User: The target is a bacterial acyl carrier protein: MPVTQQYIDEIREIVAEALEIEPEEMTETSSFVDDHDGDSLRAIEILARLEKRYGVEIPQSELPKMGNLRAVYDVVAERANWDS
The starting nanobody, numbered sequentially along its chain, is: QVQLVESGGGLVQAGGSLRLSCAASGSGASSYNMGWYRQAPGKQRDFLAVINSGFRTLYADSVKGRFTISRDNAKNTAYLQMNSLKVEDTAVYYCAAIGPSFPPTFYWGQGTQVTVSS

Co-folded model of the target and the binder:
Amino acid sequence: MPVTQQYIDEIREIVAEALEIEPEEMTETSSFVDDHDGDSLRAIEILARLEKRYGVEIPQSELPKMGNLRAVYDVVAERANWDS
Amino acid sequence: QVQLVESGGGLVQAGGSLRLSCAASGSGASSYNMGWYRQAPGKQRDFLAVINSGFRTLYADSVKGRFTISRDNAKNTAYLQMNSLKVEDTAVYYCAAIGPSFPPTFYWGQGTQVTVSS
């Protein structure tokens, strides 16, 4: 499995737990709000879990970008410097 | 719009306790999540705790077990009980009203200084 896909799968598990869904319900582009009943408390929870898991700081100003799994991966990867 | 007034900050010795209050006013304030954040000089604003209108809570690991968030929906007021304070807790503490939708809208108070001396 490519390293990128491994990170996406790990983030999927974290996000699915916060949204209280099964990981298989989430695609890379499914909307946390529209498809998975996401709200602001779950968004804050997702952010906190990602910071703890990957040891990064993610400002709350990033939350508008983080509406699906692919977007979350992009933000975390940039903050953690994964693709360098 | 939502307006927020924090109170209860001050100087306290390490090991001591403080209780912060945040009164919210404005249209729709009772439906907002209420949160507490803090900012030490030269650092980003850090999440501490949030409580929704149904009293579900979330805490940062760094304060879990020491800090307790609560709210009084009749007064639109949130509280942060801070116990076992450490010098590292010294910061400006900010109340936030957080819109319930994703992405959240944040409204911030002016902040209240908490200083923990050894």

Reply: Every structure here is predicted, and each binding outcome is computed from those structures rather than measured.

User: The first round is p.Ser101Asp, in the binder's CDR3, where serine only grazes the target's Asp39 and Ser40. What happens?

Reply: The modelled interaction is about the same, so the starting nanobody remains the best design so far. Aspartate grazes the same pair, probably too lightly for its charge to matter.

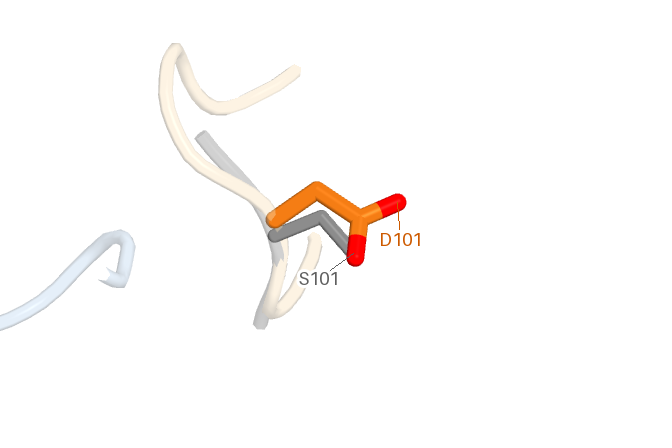
The p.Ser101Asp site, with the old side chain gray, the new one orange and no target residue (blue in close-ups) near enough to draw. In every panel, a dashed line is a polar contact in that particular model; a bond that most other predictions lack is treated as absent in the text.

User: Next door, Pro100 makes two backbone hydrogen bonds with the target's Ser40. What about p.Pro100Phe?

Reply: The modelled interaction gets weaker, and the edit is dropped. Only one bond survives, and the binder's contact with target Leu41 passes from Arg56 to Asn33. The bulky ring may nudge the loop out of position.

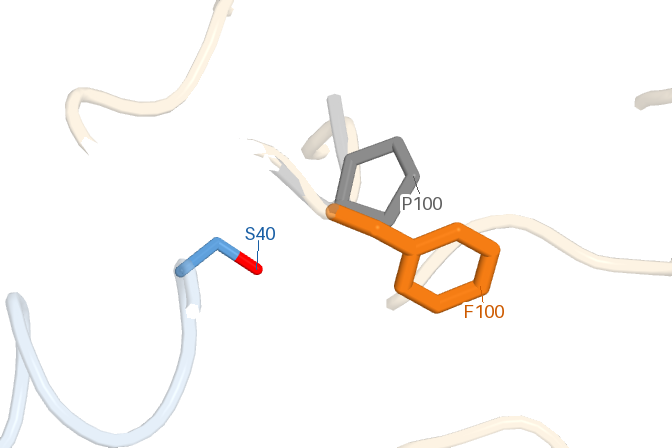
The p.Pro100Phe edit beside target Ser40.

User: And p.Pro100Leu, with those same two bonds at stake?

Reply: This leaves the modelled interaction essentially unchanged, so proline stays. Leucine preserves both bonds, suggesting that backbone placement matters more than proline itself.

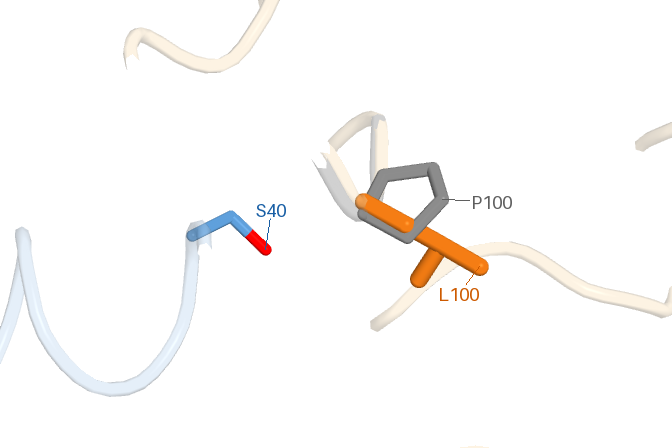
The p.Pro100Leu edit beside target Ser40.

User: In CDR2, Leu58 rests against Ile44 and Glu45 on a target helix. What does p.Leu58Val do?

Reply: The modelled interaction gets stronger, making this the best design so far. Valine touches Leu41 and Glu45. Elsewhere, binder Phe47 reaches target Ala48, Phe102 reaches Leu63, and Arg56 forms a salt bridge with Glu20. A shorter hydrophobic side chain probably lets the surfaces settle together.

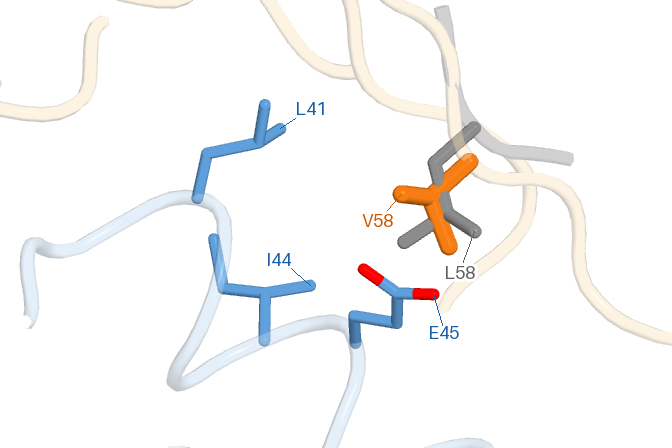
The p.Leu58Val edit with target Leu41, Ile44 and Glu45.

User: CDR3's Phe102 now nestles among the target's Val33, Asp39, Ala43, Leu63, Pro64 and Gly67. How does p.Phe102Trp fare?

Reply: There is no real change in the modelled interaction, and phenylalanine stays. Tryptophan keeps the first three partners and trades the others for Phe32, Gly38, Arg42 and Ile46. Binder Tyr37 loses target Gln60, and Phe106 loses Leu63, so gains and losses may cancel.

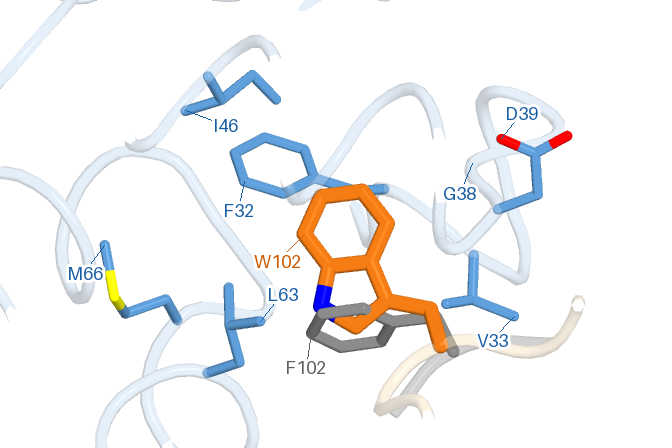
The p.Phe102Trp edit amid target residues including Phe32, Val33, Asp39 and Ile46.

User: Asn33, in CDR1, hydrogen-bonds to the target's Ser40. What comes of p.Asn33Leu?

Reply: A stronger modelled interaction results, and Leu33 joins Val58 in the best design so far. Leucine gives up the bond but lies against Ser40 and Leu41. Binder Ser101 gains a backbone hydrogen bond to Ser40 and Trp108 meets Gln60, while the Arg56 salt bridge and contacts from Tyr37 and Val50 slip away. Covering the greasy Leu41 seems worth more than asparagine's bond.

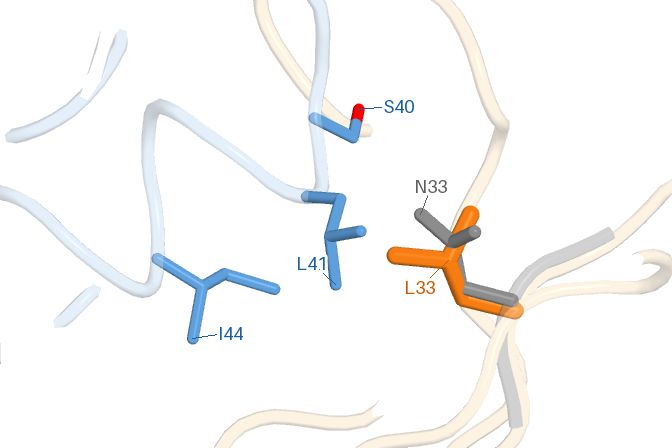
The p.Asn33Leu edit with target Ser40, Leu41 and Ile44.

User: The next round is p.Phe106Tyr, at a CDR3 ring touching the target's Gln60 and Leu63. What is predicted?

Reply: The modelled interaction gets stronger, and Tyr106 is carried into the best design so far. Tyrosine touches only Gln60, with no new hydrogen bond, so the contacts don't explain the gain. Its hydroxyl may simply suit a polar neighbour.

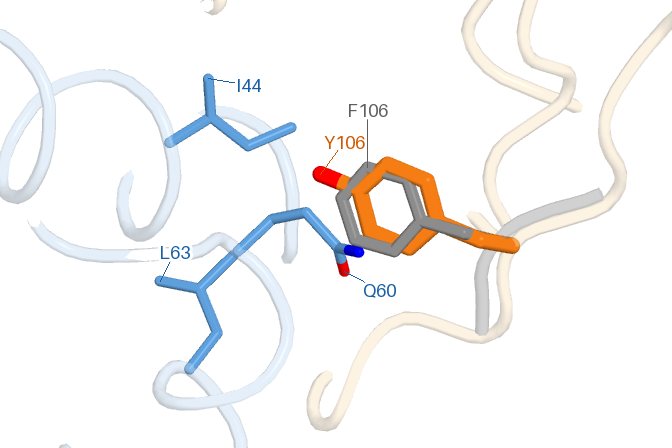
The p.Phe106Tyr edit with target Ile44, Gln60 and Leu63.

User: What about p.Leu33Asp, where the binder's leucine covers target Ser40 and Leu41?

Reply: The modelled interaction gets much weaker, so leucine stays. Aspartate hydrogen-bonds to Ser40, as asparagine did, but leaves Leu41, and binder Ser101 loses its backbone bond. Burying a negative charge beside a hydrophobic patch on an acidic target is probably costly.

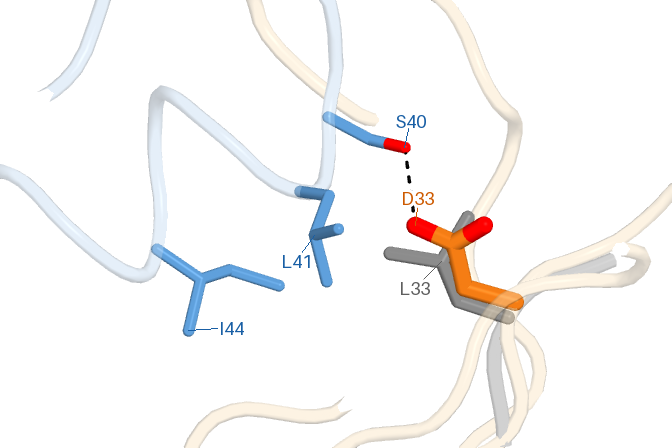
The p.Leu33Asp edit with target Ser40, Leu41 and Ile44.

User: Binder Phe102 still spans the target's pocket from Val33 and Ala43 to Leu63 and Pro64. How does p.Phe102Val compare?

Reply: It weakens the modelled interaction and is set aside. Valine reaches only Val33 and Asp39, and binder Phe47, Val58 and Ile98 each lose a helix contact. New hydrogen bonds from Tyr37 and Tyr106 to target Gln60 apparently cannot make up for an underfilled pocket.

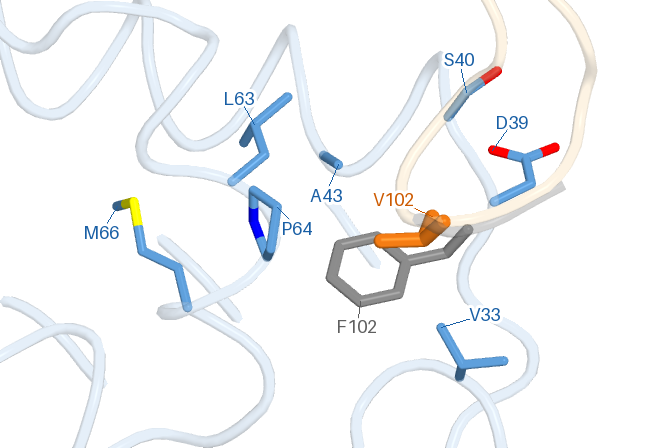
The p.Phe102Val edit amid target residues including Val33, Asp39, Ala43 and Leu63.

User: Ser101 now bonds to the target's Ser40 through the backbone. What does p.Ser101Ala change?

Reply: The modelled interaction holds steady, and serine is retained. Alanine makes the same bond, so the hydroxyl looks dispensable.

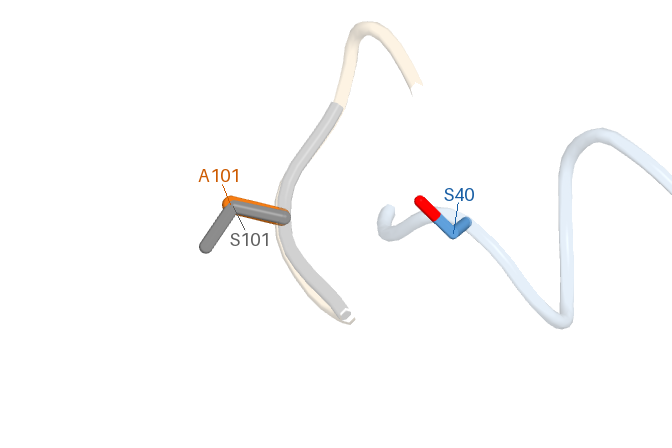
The p.Ser101Ala edit beside target Ser40.

User: Back in CDR2, Val58 contacts the target's Leu41 and Glu45. What follows from p.Val58Asp?

Reply: The modelled interaction becomes far weaker, and valine stays. Aspartate loses Leu41 and sits close to the negative Glu45, while binder Ser101, Phe102 and Trp108 each lose a contact. Charge repulsion and lost hydrophobic cover likely both contribute.

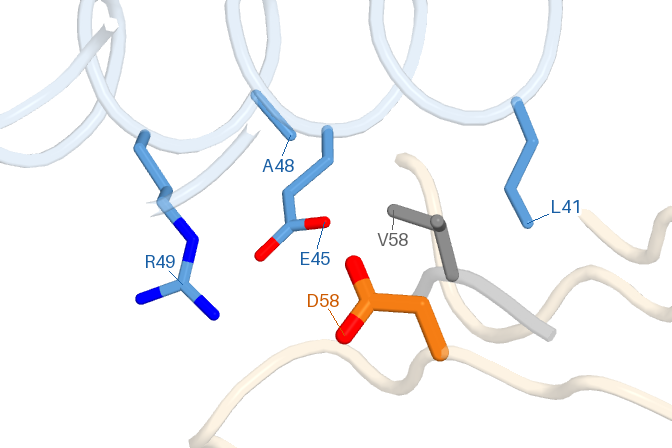
The p.Val58Asp edit with target Leu41, Glu45, Ala48 and Arg49.

User: And p.Phe102Lys, replacing the ring that sits among target Val33, Asp39, Ala43 and Leu63?

Reply: Here the modelled interaction gets weaker, so phenylalanine remains. Lysine touches only Val33 and makes no salt bridge with Asp39. Other contacts shift, and binder Gly99 loses its backbone bond to Ser40. A flexible, charged chain seems a poor filler for this largely nonpolar pocket.

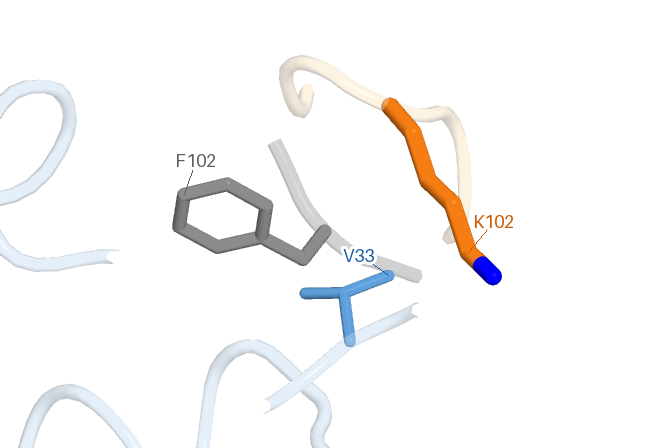
The p.Phe102Lys edit beside target Val33, with the old binder laid onto the new pose.

User: The reversal p.Val58Leu replaces the valine lying against target Leu41 and Glu45. How does it go with Leu33 and Tyr106 present?

Reply: The modelled interaction weakens, and Val58 is kept. Leucine returns to Ile44 and Glu45, while binder Phe47 loses Ala48 and Trp108 loses Gln60. The smaller side chain appears to fit better in both backgrounds.

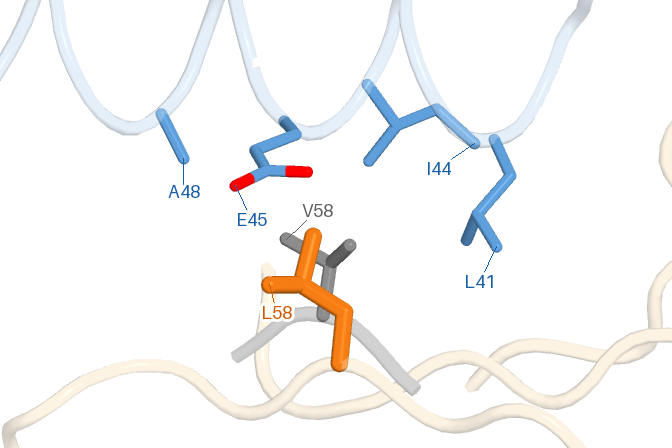
The p.Val58Leu edit with target Leu41, Ile44, Glu45 and Ala48.

User: Asn52, also in CDR2, leans on the target's Leu41. What is the result of p.Asn52Phe?

Reply: The modelled interaction gets much weaker, and the edit is discarded. The prediction cannot place this binder reliably, so its contacts are uncertain. There may be no room for a ring here.

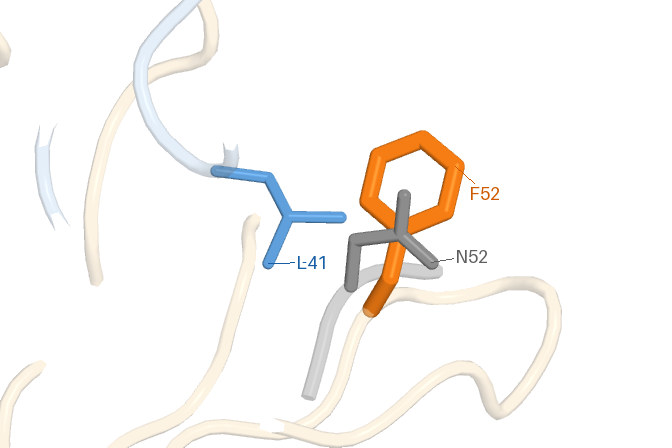
The p.Asn52Phe edit near target Leu41, in an uncertain pose.

User: Nearby, the binder's Val50 touches target Ile44. What about p.Val50Leu?

Reply: The modelled interaction is far weaker, so valine stays. Leucine keeps Ile44 and adds Leu41, while binder Pro104 gains Ser40 and Trp108 loses Gln60. These contacts don't explain so large a drop, though the longer side chain may crowd the helix.

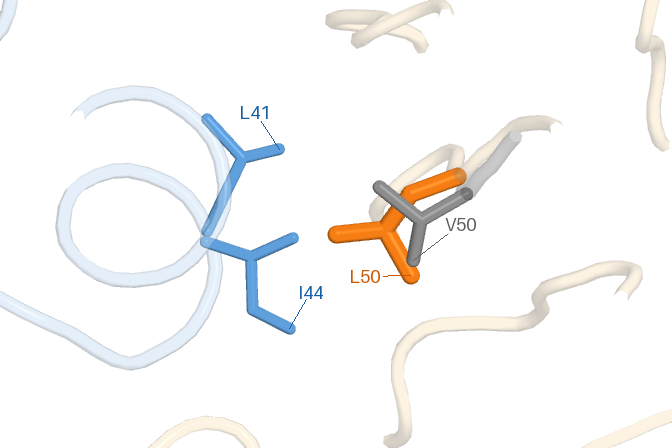
The p.Val50Leu edit with target Leu41 and Ile44.

User: What does p.Ser101Phe do to the CDR3 position with a backbone bond to target Ser40?

Reply: It makes no appreciable difference to the modelled interaction and is not adopted. The bond persists and the ring finds no partner, suggesting that this side chain points away from the target.

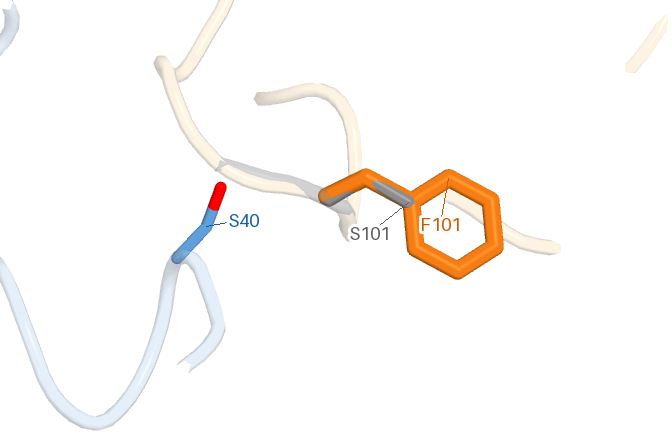
The p.Ser101Phe edit beside target Ser40.

User: And p.Asn52Met, at the CDR2 asparagine resting on target Leu41?

Reply: The modelled interaction gets weaker, leaving asparagine in place. Methionine only brushes Leu41, and binder Ser101 loses its bond to Ser40. With phenylalanine also faring poorly, this site seems to prefer something compact or polar.

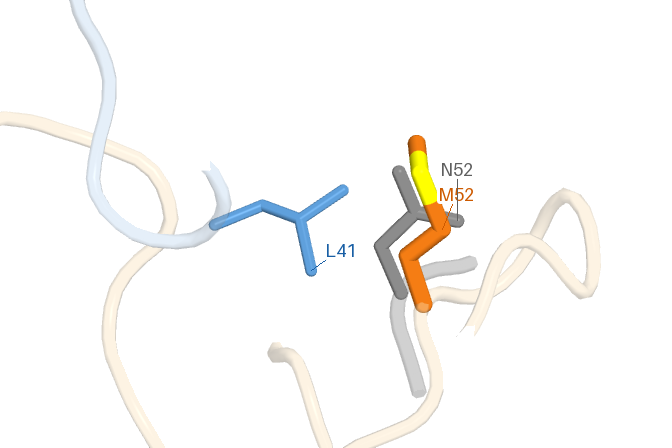
The p.Asn52Met edit beside target Leu41.

User: Which design comes out best overall?

Reply: It is p.Asn33Leu + p.Leu58Val + p.Phe106Tyr, with a confidently predicted interface and a much stronger modelled interaction than the starting nanobody.
Its sequence is: QVQLVESGGGLVQAGGSLRLSCAASGSGASSYLMGWYRQAPGKQRDFLAVINSGFRTVYADSVKGRFTISRDNAKNTAYLQMNSLKVEDTAVYYCAAIGPSFPPTYYWGQGTQVTVSS

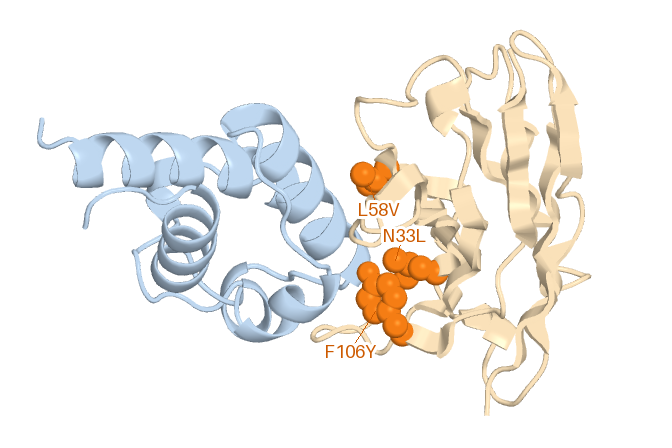
The whole final complex, with the target pale blue, the binder pale orange and the side chains that differ from the start as orange spheres.

User: What does this target want from a binder?

Reply: The predictions favor closely fitted hydrophobic cover for the target helix bearing Ser40, Leu41, Ile44 and Glu45: leucine at binder position 33 and small valines at 50 and 58, with compact Asn52 alongside. They also favor a CDR3 backbone that hydrogen-bonds to Ser40 through positions 99 to 101, where the side chain at 101 can vary widely. The pocket around target Val33, Ala43 and Leu63 is best served by a large aromatic at 102, and Gln60 by tyrosine at 106. Binder Arg56 and Asp61 form salt bridges with Glu20 and Lys52 in the final model, though no edit tests them.

The predictions disfavor aspartate at 33 or 58, leucine at 50 or 58, larger hydrophobic residues at 52, phenylalanine at 100, and valine or lysine at 102.